Recognition of a HigA antidote protein by a nanobody

The target was a bacterial addiction module antidote protein of the HigA family, or possibly one domain of it. Its site combined a loop near the N-terminus with a helical surface bearing both hydrophobic and charged side chains.

Target sequence: MSIPNIHKREIPPTHPGEMLREDFMPDYHLPPTSLASALGVSRQTVHDLLKEKRAVTPLMALRLSRLFGNSPEFWSRAQQSRNLWESERQYFNDLDHIHPLTPQY

Starting nanobody: ELQLVESGGGLVQAGGSLTVSCAASGRTLSDFEMGWSRQAPGKERELVAVIGIFGRAKYADTVKGRFTISRDNAKNTLYLQMNSLKPEDTAMYYCAAGDFFGGYLEYWGQGTQVTVSG

Structure prediction before any mutation:
Amino acid sequence: MSIPNIHKREIPPTHPGEMLREDFMPDYHLPPTSLASALGVSRQTVHDLLKEKRAVTPLMALRLSRLFGNSPEFWSRAQQSRNLWESERQYFNDLDHIHPLTPQY
Amino acid sequence: ELQLVESGGGLVQAGGSLTVSCAASGRTLSDFEMGWSRQAPGKERELVAVIGIFGRAKYADTVKGRFTISRDNAKNTLYLQMNSLKPEDTAMYYCAAGDFFGGYLEYWGQGTQVTVSG
């Protein structure tokens, strides 16, 4: 039995950098330089995050949660969702060779 | 448990418009990424629209500019407004929801048929 080709979601899960750029920063009228200062990180770190070139690490999730008042798990899980989607697309051929085990009773 | 029931499908002429709806029960929609998927006979299921928990919508290229996804959290209902319909839009349309953290739409309704003639 072959595992069918993954029917990849063509619409990617929202990157946490997109949420930050489009869903959080506008509500506070927060430009990128002010975000960097508020988070205590470099302007390049914020630039890379908002361009979706940098992942939200656990430390960044904690910084963002303190600033915006949501849970750090929100940020970490958004990043995990995006990472899983990207990894599944990138490594489909490798993963296609792994098959579920059948329990023996 | 989240249950999803689609309605509003039917027959429509090419160039026409139709709105399909998805009523949710058991759970509050505001906790989910929601979407519309479609499947034409003999074809793979295709995700055509999603709406995130903050209300930001994204669309497949094949429907962009013609379809609008929206939700009304007070009515616990998801909508897909379909304009400028084409015969290739003929499909069973499924409402879908996913745990935001999973990145995949894992809950599905039974579907509503949309048929575009002409």

All structures and changes in binding were computed, and none was checked by experiment. Residues are numbered sequentially along each chain, not by an antibody scheme.

In the starting model, the nanobody's Glu33 (CDR1) formed a salt bridge with target Arg9, while its Leu47, Val50 and Lys58 lay against target Ile11. In CDR2, Arg56 and Lys58 paired with target Asp23 and Glu18, respectively. The binder's Phe54, Phe100 and Phe101 gathered around target Phe74. Each mutant was compared with the baseline, the best design up to that point.

1. Phe101Tyr, in CDR3, left computed binding about the same. The phenylalanine had rested on target Phe74 and Arg77, whereas the tyrosine only grazed target Met19. The contacts did not explain why this cost so little, and Phe101 stayed.

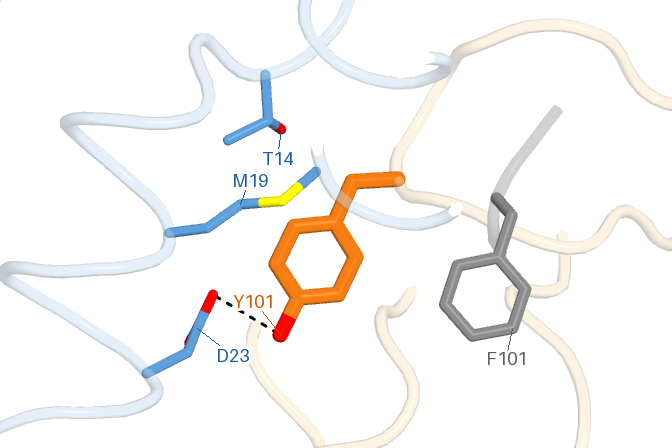
Phe101Tyr is shown with the old side chain in gray, the new one in orange, and target Thr14, Met19 and Asp23 in blue. Throughout, dashed lines are the polar contacts of just the one model drawn; the text goes by what most predictions agree on, which may be fewer bonds.

2. Tyr104Ile, also in CDR3, made no appreciable difference to computed binding and was not kept. Tyrosine had merely brushed target Leu84, and isoleucine found no lasting partner, so the position seemed peripheral in this pose.

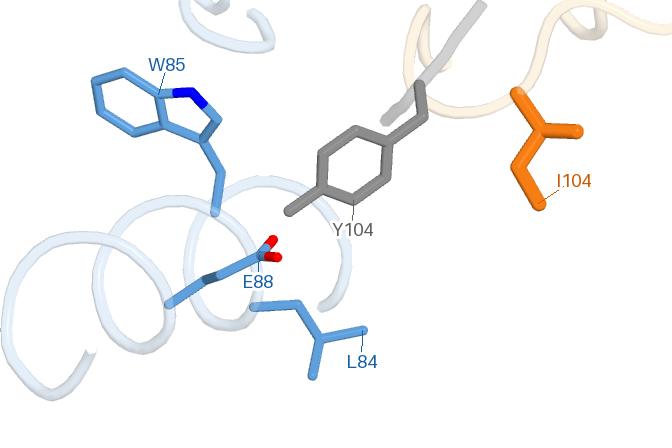
Tyr104Ile is shown with target Leu84, Trp85 and Glu88.

3. With Gly102Thr in CDR3, computed binding went up. A faint contact with target Ser81 gave way to a backbone hydrogen bond with target Arg9, and the pose shifted. Binder Glu33 left target Arg9 for Ile11, framework Arg45 gained a salt bridge to target Glu10, and binder Phe101 reached target Met19. Replacing flexible glycine with a β-branched residue may have steadied the loop in this arrangement. The mutant became the baseline.

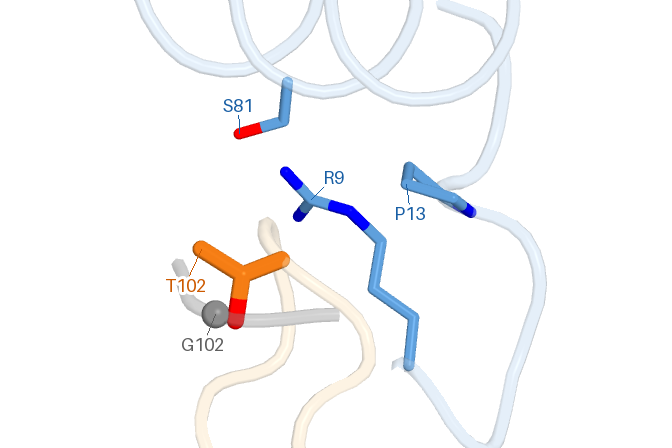
Gly102Thr is shown with target Arg9, Pro13 and Ser81.

4. Thr102Asn lowered computed binding and was dropped. Asparagine lost the hydrogen bond to target Arg9 and only skimmed target Ser81. The contacts reverted toward the starting pattern, with binder Glu33 back on target Arg9 and binder Arg45 parted from target Glu10. Polarity alone apparently could not replace threonine.

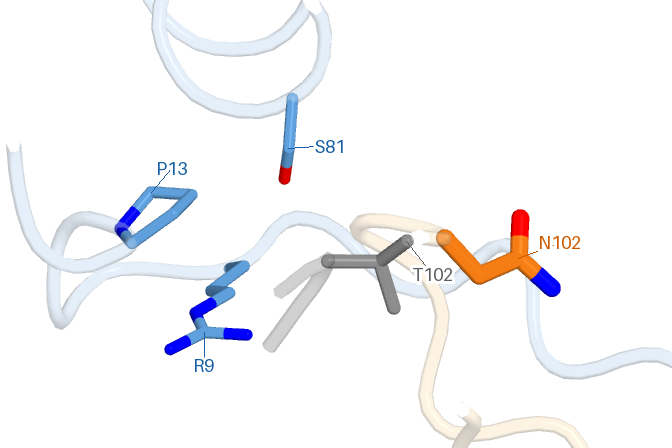
Thr102Asn is shown with target Arg9, Pro13 and Ser81.

5. For Arg56Tyr/Tyr104Ala, computed binding fell sharply. In the baseline, Arg56 formed salt bridges with target Glu18 and Asp23, and Tyr104 now lay along target Ile6, Lys8 and Arg9. The mutations removed a complementary charge and a broad ring, but the mutant could not be placed reliably and their effects could not be separated. Neither was kept.

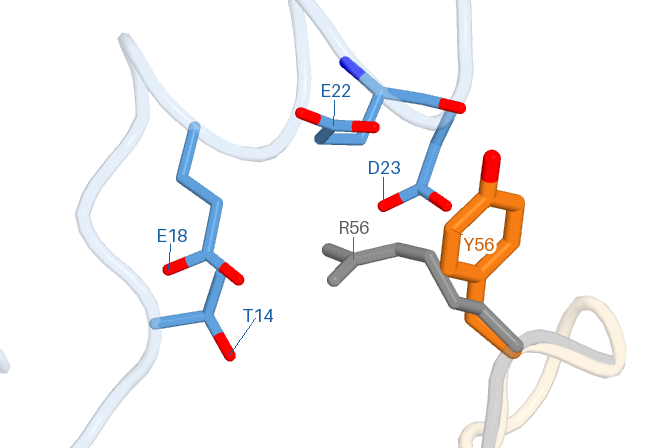
Arg56Tyr is laid onto the earlier pose, with target Thr14, Glu18, Glu22 and Asp23.

6. Gly103Met sent computed binding down. This CDR3 glycine had bonded main chain to main chain with target Glu10 and Ile11. Methionine instead settled against target Leu84 and Glu88 in a shifted pose, and binder Thr102 lost its hydrogen bond. The close backbone pairing probably left no room for a long side chain, and glycine was retained.

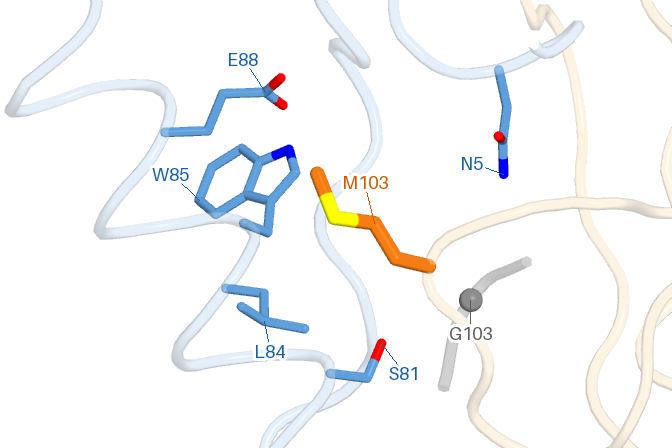
Gly103Met is shown with target Ser81, Leu84, Trp85 and Glu88.

7. After Thr102Leu, computed binding held roughly level, so threonine stayed. Like asparagine, leucine gave up the bond to target Arg9, and binder Arg45 lost its salt bridge, so those losses alone need not carry a penalty. New packing of binder Phe54 against target Met19 may have compensated.

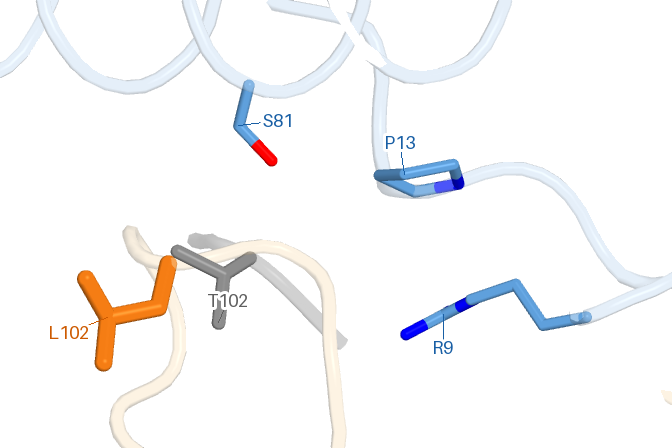
Thr102Leu is shown with target Arg9, Pro13 and Ser81.

8. Val50Leu/Thr102Gln reduced computed binding and was set aside. In CDR2, Leu50 still met target Ile11, but Gln102 lacked the bond to target Arg9, and the shifted pose separated binder Arg45 from target Glu10. Either mutation could have been responsible.

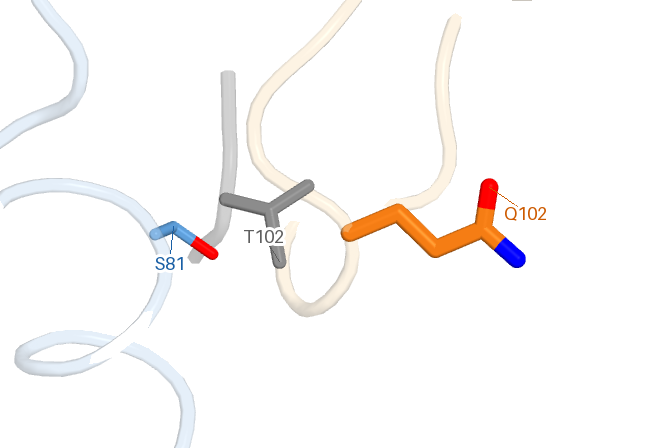
Thr102Gln is shown with target Ser81.

9. Glu106Asp, in CDR3, raised computed binding and joined Gly102Thr in the baseline. Glutamate had scarcely reached target Pro4, and the shorter aspartate had no stable contact in this model. Nearby, binder Tyr104 exchanged target Ile6 for His7. The benefit may have been indirect, as the contacts offered no clear explanation.

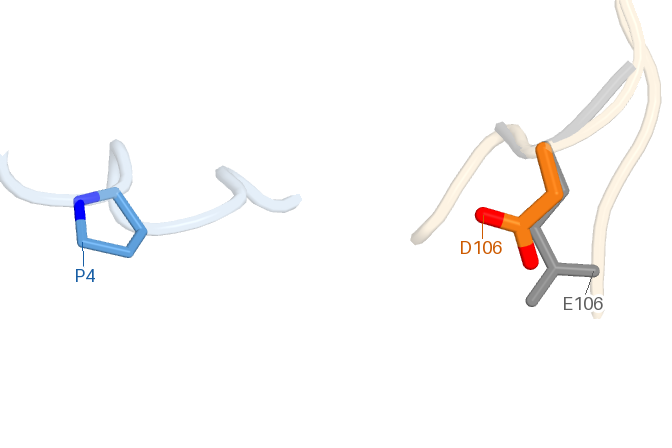
Glu106Asp is shown with target Pro4.

10. With Tyr104Asp, computed binding went down steeply, and tyrosine was kept. Its ring had covered target His7, Lys8 and Arg9, whereas aspartate held on to nothing. The pose moved, breaking a salt bridge between binder Asp99 and target Arg77. Although basic, this stretch of the target loop seemed to favor packing over an opposite charge at this position.

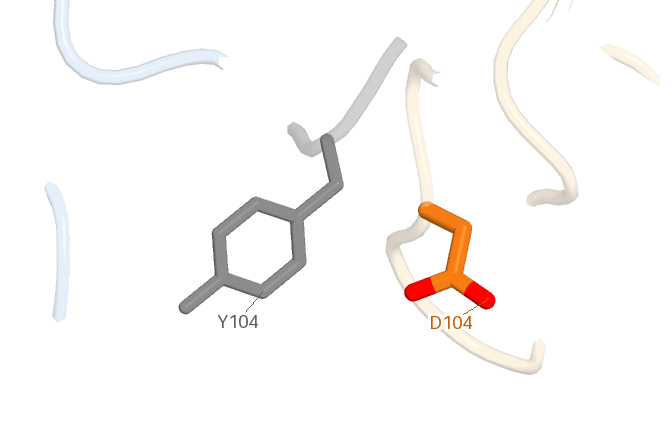
Tyr104Asp is shown with no target residue near enough to draw.

11. Val50Ile/Thr102Glu caused a large drop in computed binding and was discarded. Ile50 remained against target Ile11, while Glu102 lost the bond to target Arg9 and only brushed target Arg77 and Ser81. The pose shifted, and binder Gly103 lost its backbone bond to target Glu10. This mutant alone could not apportion the loss.

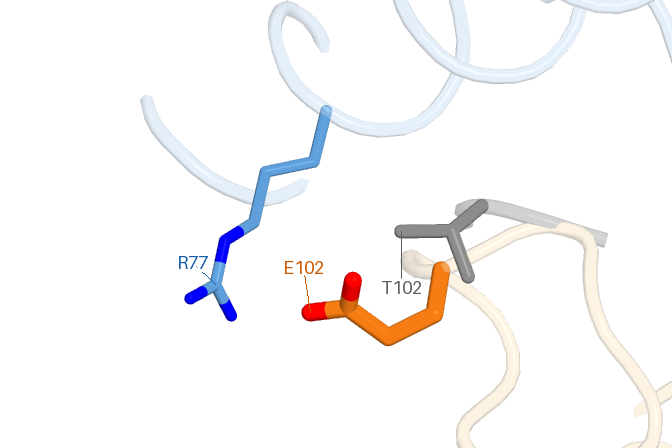
Thr102Glu is shown with target Arg77.

12. Phe101Tyr, repeated on the current baseline, drove computed binding far down. Phenylalanine now nestled among target Met19, Phe74, Arg77 and Ala78. Tyrosine hydrogen-bonded to target Ser81 but, of that packing, kept only Arg77 as the pose moved. A hydroxyl tolerated in the starting pose was probably hard to accommodate in this snugger, largely nonpolar setting. Phe101 stayed.

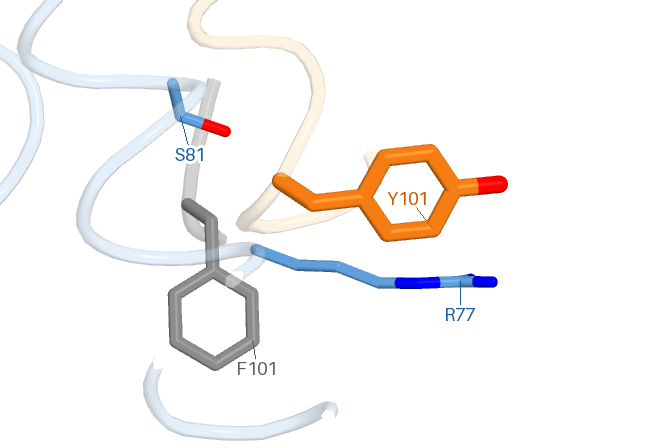
Phe101Tyr is shown with target Arg77 and Ser81.

13. Val50Ile by itself lowered computed binding greatly, so a large loss did not require the Thr102Glu of mutant 11. Contact with target Ile11 persisted, but the pose shifted, separating binder Arg45 from target Glu10 and binder Phe101 from target Ala78. The extra carbon may have acted as a wedge, which would also fit the decline of the mutant carrying Leu50. Valine was retained.

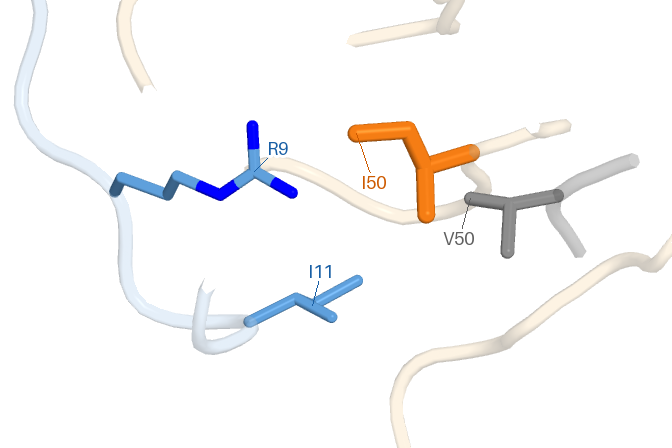
Val50Ile is shown with target Arg9 and Ile11.

14. Glu33Tyr/Lys58Gln left computed binding essentially unchanged and was not adopted. Tyrosine took over the contact with target Ile11, glutamine forfeited the salt bridge to target Glu18, and framework Trp108 slipped off target Glu10. Either the bridge mattered little or the two mutations offset each other.

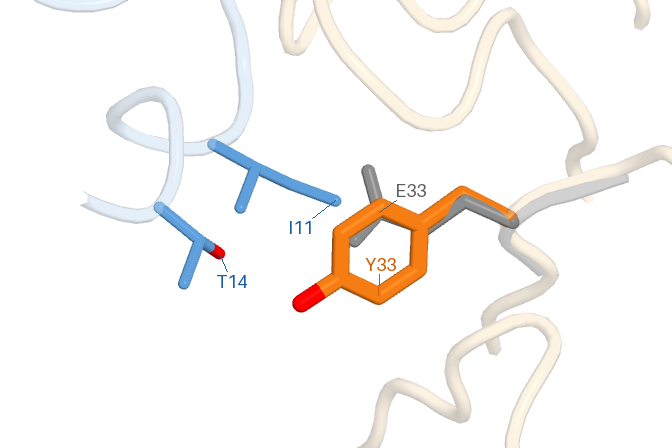
Glu33Tyr is shown with target Ile11 and Thr14.

15. With Tyr104Phe, computed binding declined. Packing along target His7, Lys8 and Arg9 dwindled to a light touch on Arg9, and the pose shifted much as it had with aspartate. The hydroxyl may have helped to seat the ring, although no hydrogen bond from it was evident. Tyrosine again stayed.

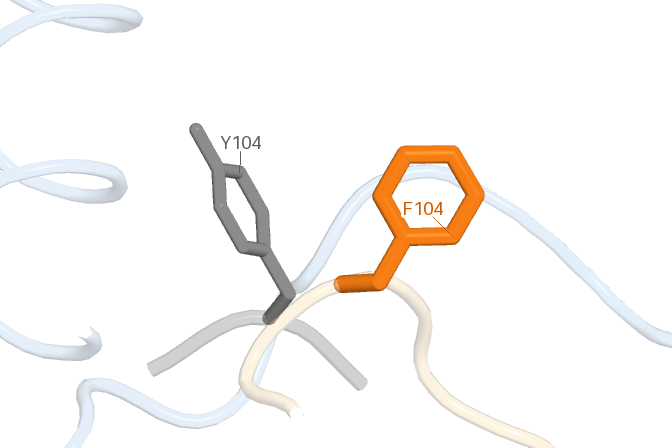
Tyr104Phe is shown with no target residue within drawing range.

16. Leu29Ile/Glu33Leu, both in CDR1, brought computed binding up and was carried forward. Position 29 had no persistent target contact before or after, and Leu33 touched target Ile11 more lightly than glutamate had. Binder Leu47 gained contact with target Glu10, while binder Leu105 left target Ile11. Removing a charge beside a nonpolar residue may have helped, but neither mutation was tested alone.

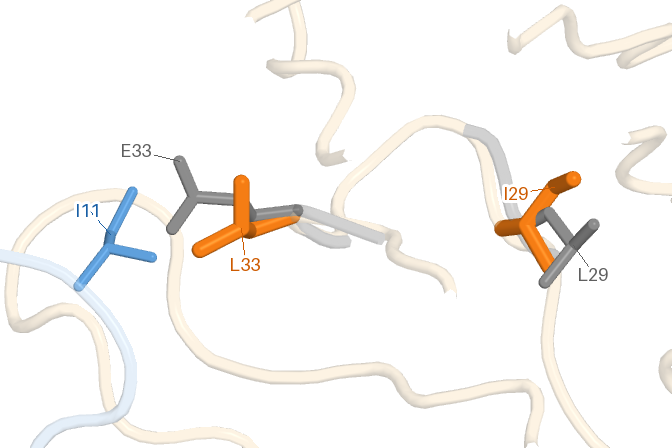
Leu29Ile/Glu33Leu is shown with target Ile11.

The best design overall was Leu29Ile/Glu33Leu/Gly102Thr/Glu106Asp. Its computed binding stood far above that of the start, and its interface, which included a hydrogen bond from binder Asp106 to target His7, was predicted with confidence.

Final nanobody: ELQLVESGGGLVQAGGSLTVSCAASGRTISDFLMGWSRQAPGKERELVAVIGIFGRAKYADTVKGRFTISRDNAKNTLYLQMNSLKPEDTAMYYCAAGDFFTGYLDYWGQGTQVTVSG

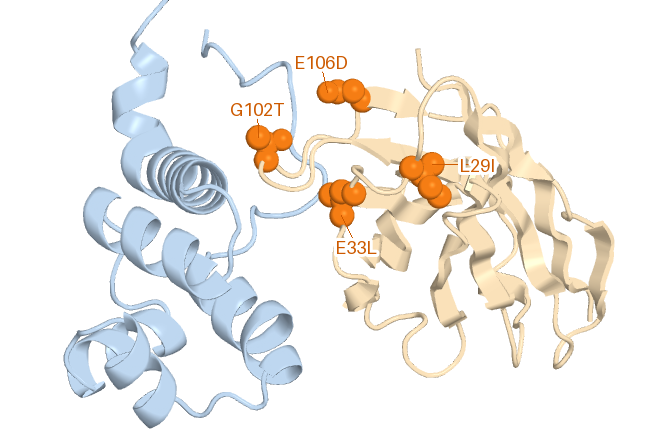
The final complex is shown with the target in pale blue, the binder in pale orange, and the side chains that differ from the start as orange spheres.

The predictions favored a binder whose CDR3 ran along the target loop from His7 to Ile11, with threonine at 102, glycine at 103 for backbone pairing, tyrosine at 104 for packing and aspartate at 106. On the target's helices, they favored binder Phe101 against Met19, Phe74 and Ala78, flanked by binder Phe54 and Phe100. Complementary charges completed the modelled interface, with binder Arg45 at target Glu10, binder Arg56 at target Glu18 and Asp23, and binder Asp99 at target Arg77, although none was mutated alone. Beside target Ile11, the preferred binder residues were a compact Val50 and Leu33, the latter in company with Ile29. Once this pose was established, the predictions disfavored extra bulk at binder positions 50 and 103, a hydroxyl on ring 101, asparagine at 102, and aspartate or phenylalanine at 104.